Side-chain changes in an antibody Fv directed at a fungal hypersensitive response-inducing protein

The target was a hypersensitive response-inducing protein from the Sordariomycetes, with this sequence, which may represent a single domain: MKFSAVIFAAGASAAAVKRQQAVFEVSDFSAACIPHSSQCLYSFGVLQPGTMEQTPVHCEAMVTSDGSLPEIQDGTCGESSRTFTVTKSAEGLTLVVSQPITPSSDQTGQHLIPNGELVTSDEPNARVQSYQGSPNFDLIPQ

The site comprised several strands and their adjoining loops, where hydrophobic side chains lay among serines and acidic residues. The binder was an antibody Fv that began as: VH: QVQLQESGPGLVKPSQTLSLTCSFSGFTSADDDFGFGWIRQPSGKGLEWLAHITDRDTTYYNPSLKSRLTISKDTSKNQVSLKITSVTAADTAVYFCAHALGTTGIFFYWGQGTLVTVSS VL: DIQMTQSTSSLSASVGDRVTITCRASQSVGKSLNWYQQKPGKAVKLLIYYADILQSGVPSRFSGSGSGTDYTLTISSLQQEDFATYFCQQYLSKPFTFGQGTKLEIK

Backbone model:
């Protein structure tokens, strides 16, 4: 169960609804199937908070799809050891970013992109899906 | 068929504010996730990215000019605007608007550009 | 900022020639690289994105290759309409940055 701290008072909220620490911070997130193309793109920056890291590592996948945002099994993040997956469910798309910490364990963070943030165009000849939510969000522990 | 057309003042005096407008048309719902960028080109030189605004009005600026730039969008007028304050001769350039995929810098469609000269 | 360098500012070639234009990034940009064509008085045209994907409507004689720091745009058989200036551009990180351009002149 995720913990949320209750905040007071007039004019300030020191502890918001969620107190769970982000494993990674996502920035500049973009996901879209390209009109008049078979290609779809995931593109985002990933930063590990609470470390010396100052510049987000870029993660990207350009893959062929049918106009819907595809699952990603082998997403890469630049020259880093970080990888990402995108999995599809009835609730939407789940982004997971992983980083090895030992030969047998990874540090992982996830975020559900709900169906309400996914929009499909209503053009008969260019039905393409895109992400319309915030470009910045946290990845939290599984 | 996405179309973009820049308009601007042509001539601006130093220290004034430069205002540019990009009129856009030909967008369909398939283009809803696209943003807009402003790029400039001084005479005989390379292209310089200035600013970006997404379909959800998130803004990004080139850090070298950030304090002087304001990008905005008015969808009721089909317009994107750029303001550059305190101009100098270094701001003389052809200014382009471009239609981009989301927050990325993949500029799929460009206007023809508009020349702005800053002259004392 | 990531600097993009096109070491050749001007290149002359004849119709039918195979032309290669190069671009180097100051650090790896992976596949986050585009190529544009600029002709005087006309809108800039996207040719290639993601280093090697041809934009819709661009002739198949254009191709892109490379990853990491070194990239090429190739025109397999130069046509008269290919007289233009060609720019590379990285979009890995903001600020987005462009090469200085390579002007292609047809003999």
């Amino acid at each position: 169960m995720k913990f949320s701290a209750v905040i007071f008072a007039a004019g300030a909220s020191a502890a918001a609804v969620k107190r769970q620490q982000a494993v990674f911070e996502v920035s500049d997130f973009s996901a879209a199937c390209i009109p008049h193309s078979s290609q779809c793109l995931y593109s985002f920056g990933v930063l590990q908070p609470g470390t010396m890291e100052q510049t987000p590592v870029h993660c990207e996948a350009m893959v062929t799809s049918d106009g819907s945002l595809p699952e990603i099994q082998d997403g890469t993040c630049g020259e880093s050891s970080r990888t990402f997956t995108v999995t599809k469910s009835a609730e939407g798309l789940t982004l997971v970013v992983s980083q090895p910490i030992t030969p047998s364990s990874d540090q992982t963070g996830q975020h559900l992109i709900p169906n309400g943030e996914l929009v499909t165009s209503d053009e008969p000849n260019a039905r393409v899906q895109s992400y319309q939510g915030s470009p910045n969000f946290d990845l939290i522990p599984q | 068929q996405v179309q973009l057309q820049e308009s601007g003042p042509g001539l601006v005096k130093p220290s004034q504010t430069l205002s540019l407008t990009c009129s856009f048309s030909g967008f369909t719902s398939a283009d809803d996730d696209f943003g807009f960028g402003w790029i400039r080109q001084p005479s005989g030189k390379g292209l310089e990215w200035l600013a970006h605004i997404t379909d959800r009005d998130t803004t990004y600026y080139n850090p070298s000019l950030k304090s002087r730039l304001t990008i905005s969008k008015d969808t009721s007028k089909n317009q994107v605007s750029l303001k550059i304050t305190s101009v100098t001769a270094a701001d003389t350039a052809v200014y382009f608007c471009a239609h981009a995929l989301g927050t990325t810098g993949i500029f799929f469609y460009w206007g023809q550009g508009t020349l702005v000269t800053v002259s004392s | 900022d990531i600097q993009m360098t096109q070491s050749t500012s001007s290149l002359s070639a004849s119709v039918g020639d195979r032309v290669t234009i190069t671009c180097r990034a100051s650090q790896s940009v992976g596949k986050s690289l585009n190529w544009y064509q600029q002709k005087p008085g006309k809108a800039v045209k996207l040719l290639i994105y993601y280093a090697d994907i041809l934009q819709s409507g661009v002739p198949s004689r254009f191709s892109g290759s490379g990853s990491g720091t070194d990239y090429t745009l190739t025109i397999s058989s130069l046509q008269q309409e290919d007289f233009a200036t060609y720019f590379c551009q990285q979009y890995l990180s903001k600020p987005f940055t462009f090469g200085q351009g390579t002007k292609l002149e047809i003999k």

All structures and effects on binding described here were a model's predictions, plausible but never measured. Binder residues carry the prefix H: (heavy chain) or L: (light chain), and target residues have none. Numbering is sequential along each chain and follows no antibody scheme.

In the starting design, CDR-H1 lay against P35, S130 and the stretch from S121 to E123. CDR-H3 reached I34 and L41, while the light chain covered H58, E60 and M62. H:Y60, H:T103 and L:K94 converged on the loop residue D28. Each trial was compared with the best design so far, termed the incumbent.

1. H:S29E, in CDR-H1, left predicted affinity essentially unchanged. The glutamate kept the serine's contact with S121 and its hydrogen bond to the D122 backbone, but replaced a bond to the D122 side chain with a close approach of like charges. Elsewhere, H:D33 gained a hydrogen bond to S130 and L:Y49 lost one to S37. Gains and losses may have cancelled, and the change was not kept.

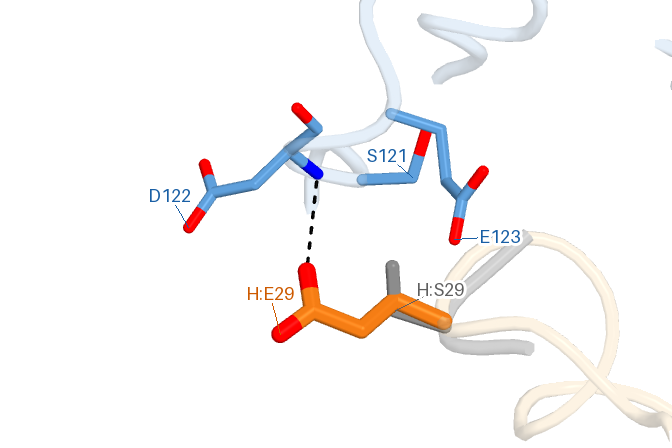
H:S29E beside target S121, D122 and E123, with the old side chain in gray, the new one in orange and target residues in blue. These views use one predicted model apiece and draw its polar contacts as dashes; the discussion ignores those that don't recur across predictions.

2. L:K94G, in CDR-L3, ranked far lower than the incumbent. The lysine had formed a salt bridge with D28, and with glycine the Fv could no longer be placed reliably on the target. The charge pair probably anchored this part of the interface, although glycine may also have loosened the loop. The lysine stayed.

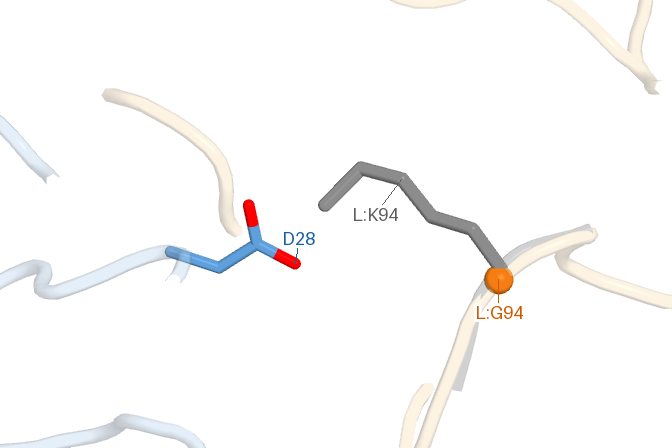
L:K94G and target D28, with the variant laid onto the earlier design's pose.

3. With L:L92Y, also in CDR-L3, predicted affinity rose. The tyrosine rested against target H58 as the leucine had, and its backbone added a hydrogen bond to that residue. In CDR-L1, L:S28 gained packing and a hydrogen bond with E79, and L:S32 bonded to H58. The larger aromatic residue may thus have seated both light-chain loops better. This variant became the incumbent.

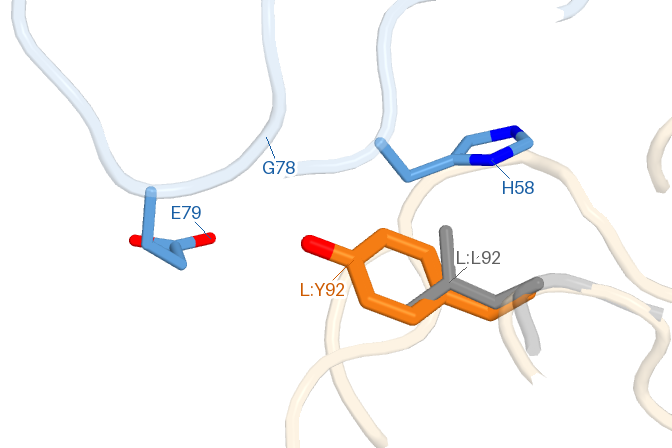
L:L92Y with target H58, G78 and E79.

4. H:A30L/H:D33Y/L:K94N scored far below the incumbent and was discarded. In CDR-H1, H:A30 had lain against P35 and H:D33 had hydrogen-bonded to S130, but the variant gave no dependable pose for comparison. Asparagine cannot form the salt bridge to D28, which made it a plausible cause in view of trial 2. Crowding by the bulkier CDR-H1 residues could not be excluded.

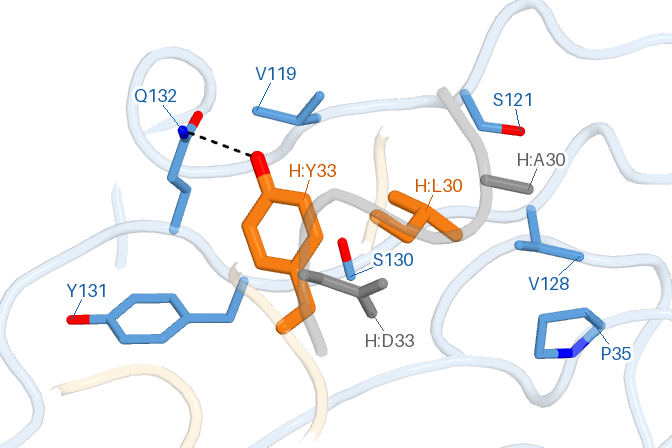
H:A30L and H:D33Y among target residues including P35, V128 and S130.

5. L:Y50K, in CDR-L2, was predicted to destabilize the complex. Like the tyrosine, the lysine lay against E60 and M62, and it added a salt bridge to E60. An exposed charge pair often yields little once desolvation is paid for, and a flexible chain probably covered this surface less well than a flat ring. The tyrosine was retained.

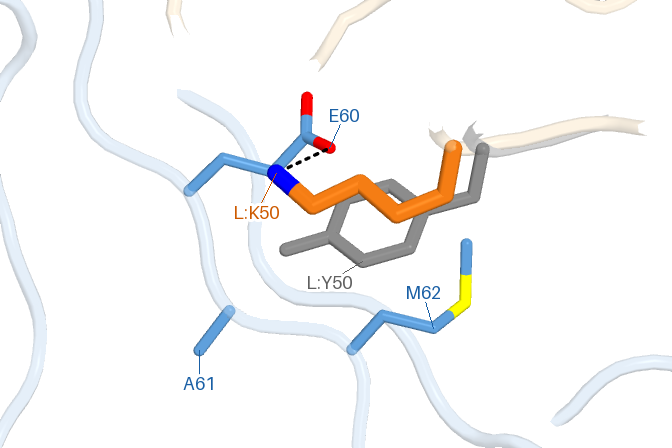
L:Y50K with target E60, A61 and M62.

6. H:R56K, in CDR-H2, ranked level with the incumbent and was not adopted. The lysine stayed against Q132 but lacked the arginine's hydrogen bond to its backbone, suggesting that this bond contributed little.

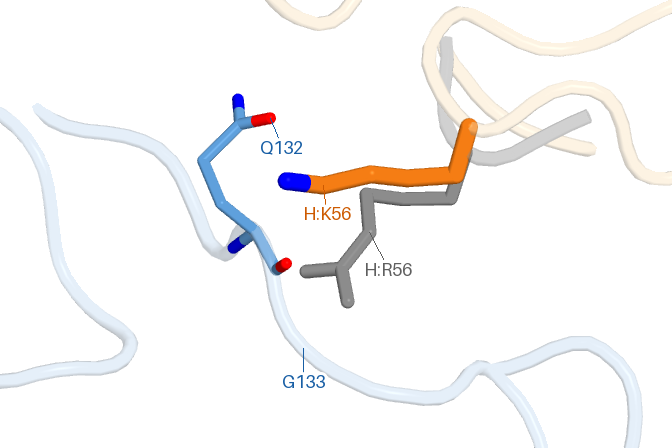
H:R56K beside target Q132 and G133.

7. Predicted affinity fell sharply with H:I106E/L:Y49W/L:Y91W, and the changes were dropped. The framework residue L:Y49 had contacted I34 and M62 and hydrogen-bonded to S37. H:I106 in CDR-H3 had only grazed L41, as L:Y91 in CDR-L3 had H58 and E60. A charge near L41 or the bulk of either tryptophan might have been responsible, but the variant's placement was too uncertain to tell.

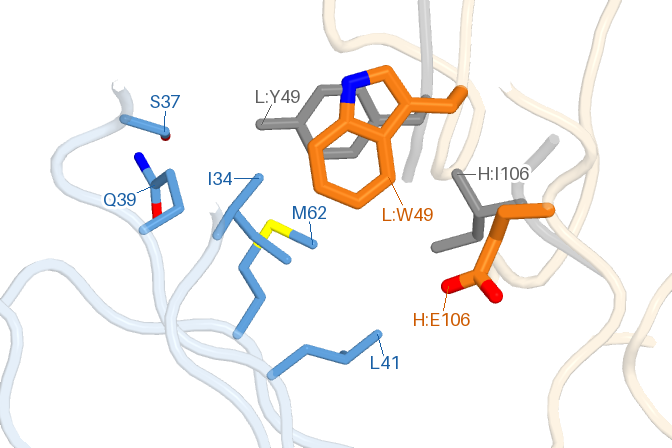
L:Y49W and H:I106E with target I34, S37, Q39, L41 and M62.

8. H:G102V/L:S32N/L:Y92L ranked much lower, leaving the incumbent in place. The changes enlarged a CDR-H3 glycine close to S30, replaced the serine that bonded to H58 and E60, and reversed trial 3. No trustworthy pose emerged. Since the starting design had docked with leucine at L:92, the reversal alone seemed an insufficient explanation.

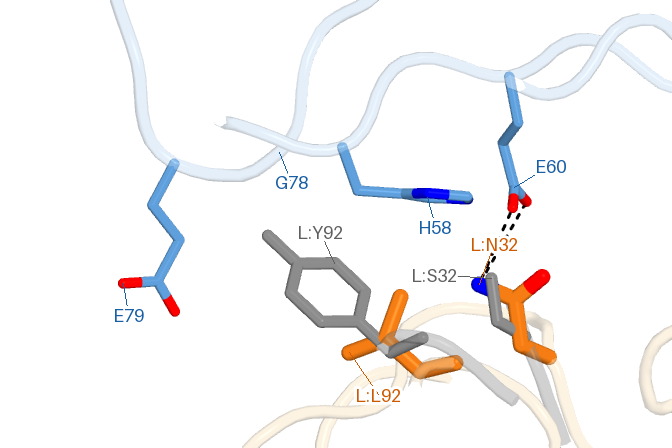
L:S32N and L:Y92L with target H58, E60, G78 and E79.

9. H:S29E/H:D33A/H:R56K/H:T104V scored above the incumbent, and all four changes were carried forward. In CDR-H3, the valine packed against L41, which the threonine had scarcely reached, while H:L101 gained contact with A32 and the H:T103 backbone bonded to S30. The alanine gave up the aspartate's hydrogen bond to S130. H:E29 lay against S121 and E123, close to the like charge of D122, and H:K56 kept the contacts with Q132. Those two changes had each been neutral alone, so better hydrophobic packing or removal of the aspartate's charge seemed likelier explanations, though neither was isolated.

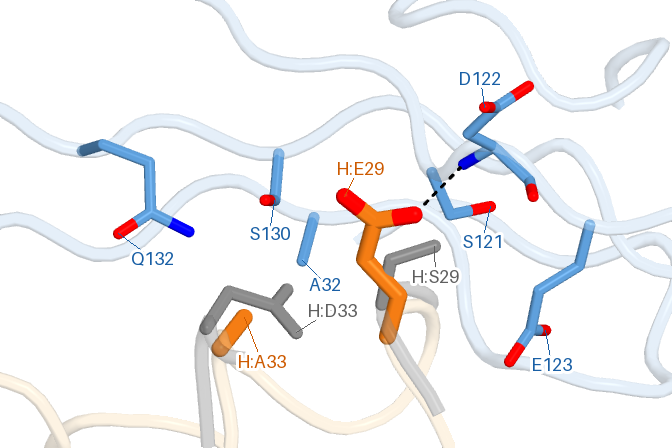
H:S29E and H:D33A with target A32, S121, D122, E123, S130 and Q132.

10. H:D31N/H:A33T/H:T58S/H:G102I was expected to hurt binding considerably and was rejected. The asparagine lost a marginal contact with P35, the new threonine met S130, and position H:58 remained at the fringe of P135. The isoleucine brushed S30 through A32, S130 and Y131 without packing firmly. Despite new hydrogen bonds to Q132, packing was lost between H:E29 and S121, H:A30 and P35, and H:T103 and D28. A branched residue at H:102 may have displaced the heavy-chain loops, consistent with trial 8, but it was never tested alone.

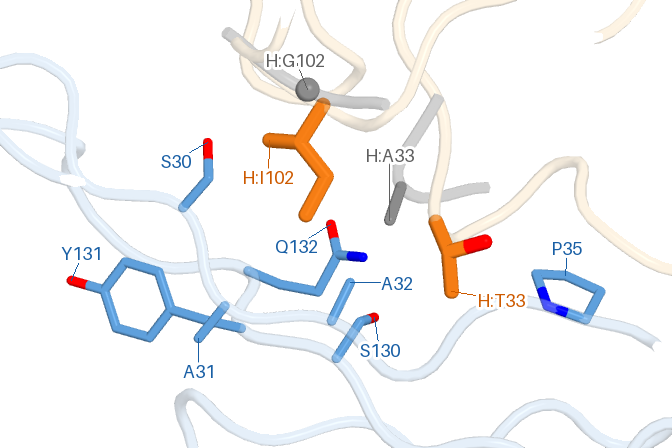
H:A33T and H:G102I among target residues including S30, A32, S130 and Y131.

11. L:Y50I brought a large fall in predicted affinity. The isoleucine kept contact with M62 but exchanged E60 for L41. Nearby, L:Y49 lost its hydrogen bond to S37 and L:I53 its contact with Q39. Together with trial 5, this suggested that neither charge nor hydrophobicity could substitute for the tyrosine's shape and reach. The incumbent stood.

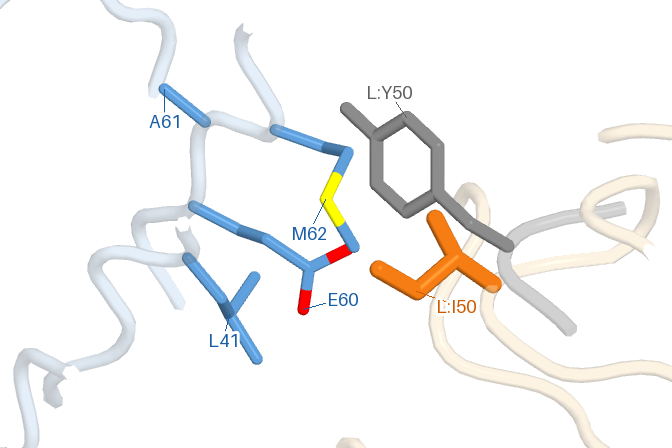
L:Y50I with target L41, E60, A61 and M62.

12. H:T103R/H:I106F/L:Y50W was predicted to destabilize the complex strongly and was set aside. The arginine abandoned the threonine's hydrogen bonds to D28 and S30 in favor of the backbones of F29 and G133. The phenylalanine met I34, and the tryptophan spread over L41 and E60 through M62. Meanwhile, H:A30 left P35, and the bonds from H:T28 to E123 and from H:K56 to Q132 disappeared. The larger side chains apparently made new contacts at the expense of established ones, although no single change could be blamed.

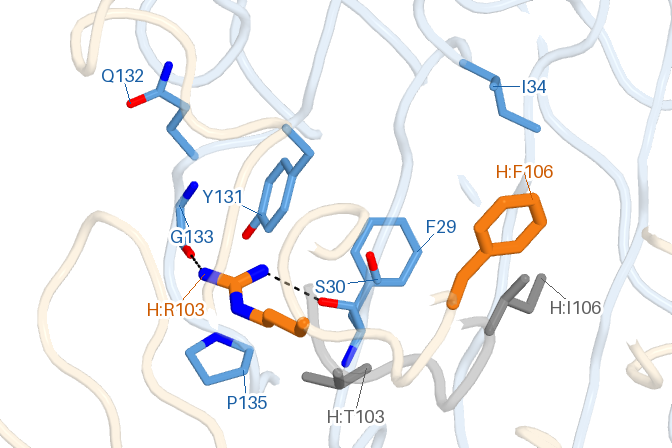
H:T103R and H:I106F among target residues including F29, S30, I34, G133 and P135.

13. H:Y60N, in CDR-H2, made no appreciable difference to the ranking and was not kept. The tyrosine had packed against D28 and hydrogen-bonded to it, whereas the shorter asparagine hardly reached it. These contacts appeared dispensable while the other partners of D28 remained.

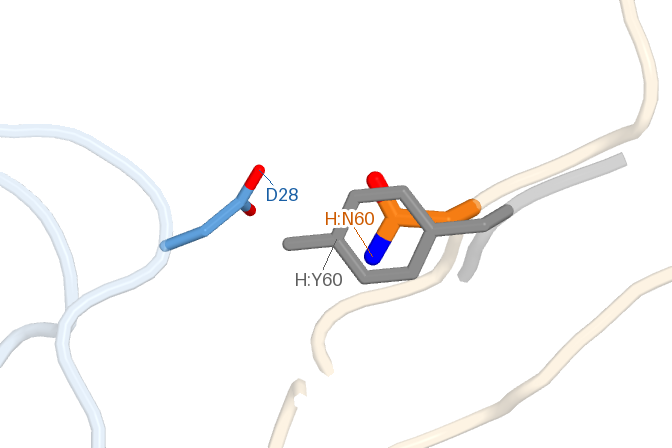
H:Y60N beside target D28.

14. Predicted affinity held steady with H:T103A, in CDR-H3. The alanine kept the backbone hydrogen bond to S30 but lost the side-chain bond to it and the contacts with D28. The main chain may therefore have mattered more than the hydroxyl here. The incumbent kept its threonine.

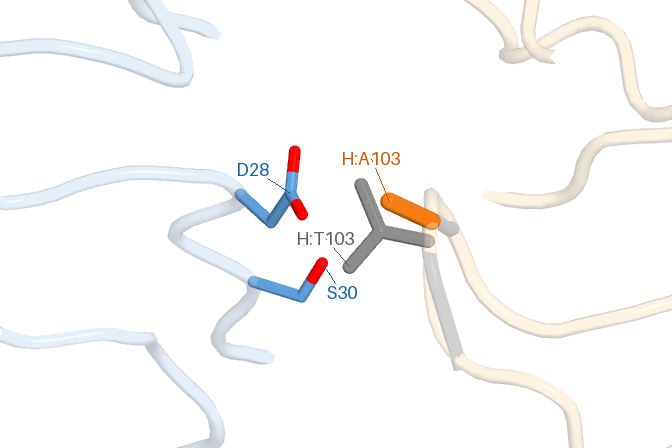
H:T103A with target D28 and S30.

15. H:T28S, in CDR-H1, scored on a par with the incumbent and did not replace it. Serine preserved the hydrogen bond to E123 while losing the packing against it, so the threonine's methyl group seemed to add little.

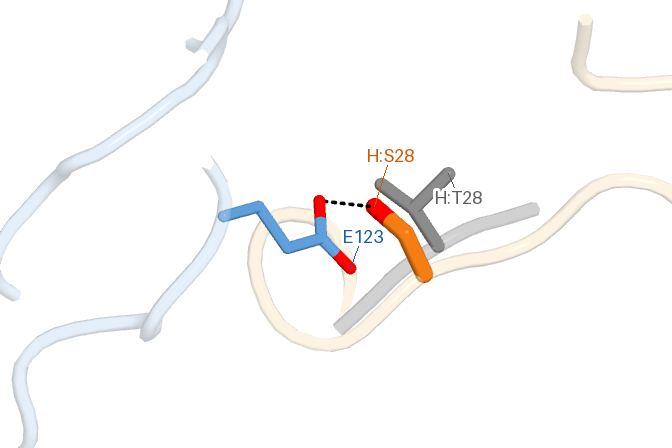
H:T28S beside target E123.

16. H:T28S/H:D32R/L:K94R ranked higher and became the incumbent. In CDR-H1, the aspartate had only skimmed Q132, whereas the longer arginine lay against both V119 and Q132. L:R94 maintained the salt bridge to D28, and H:S28 the hydrogen bond to E123. Because H:T28S had been neutral alone, the gain probably came from one or both arginines, through added packing or a better arranged charge pair.

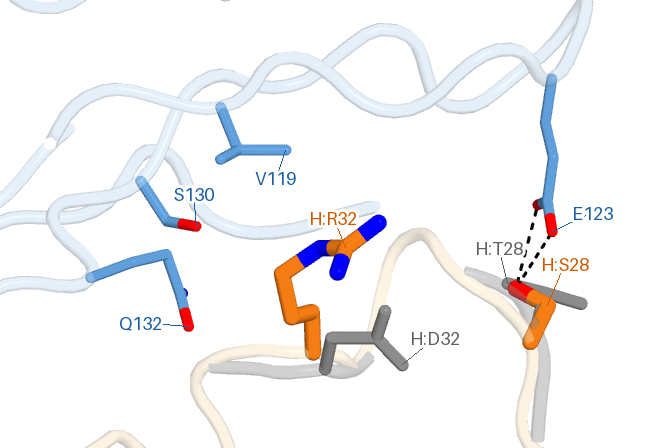
H:D32R and H:T28S with target V119, E123, S130 and Q132.

The best design overall combined the changes of trials 3, 9 and 16, namely H:T28S/H:S29E/H:D32R/H:D33A/H:R56K/H:T104V and L:L92Y/L:K94R. It ranked far higher than the starting design, and its interface was predicted with confidence. Its sequence was: VH: QVQLQESGPGLVKPSQTLSLTCSFSGFSEADRAFGFGWIRQPSGKGLEWLAHITDKDTTYYNPSLKSRLTISKDTSKNQVSLKITSVTAADTAVYFCAHALGTVGIFFYWGQGTLVTVSS VL: DIQMTQSTSSLSASVGDRVTITCRASQSVGKSLNWYQQKPGKAVKLLIYYADILQSGVPSRFSGSGSGTDYTLTISSLQQEDFATYFCQQYYSRPFTFGQGTKLEIK

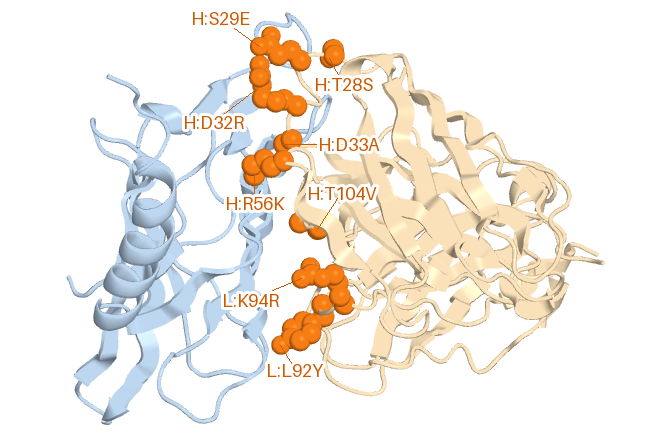
The final complex, with the target in pale blue, the binder in pale orange and side chains that differ from the start as orange spheres.

Against this target, the predictions most clearly favored three light-chain features: lysine or arginine at L:94 to pair with D28, tyrosine at L:50 across E60 and M62, and tyrosine over leucine at L:92 against H58. Between and beside these, the best design covered I34, L41 and M62 with hydrophobic or aromatic residues at H:101, H:104, H:108, L:49 and L:53. Valine at H:104, alanine at H:33 and arginine at H:32 were favored only as parts of combinations. Positions H:28, H:29, H:56, H:60 and H:103 tolerated the single changes tried, even when hydrogen bonds were lost.

The predictions argued against removing the positive charge at L:94 or replacing the tyrosine at L:50. Less certainly, since the evidence came from combined changes, they also disfavored added bulk at H:30, H:33, H:102 and H:103, an acidic residue near L41, and tryptophan in place of the light-chain tyrosines. A new salt bridge or a wider contact did not by itself raise predicted affinity, and the favored designs added contacts while leaving the existing packing largely intact.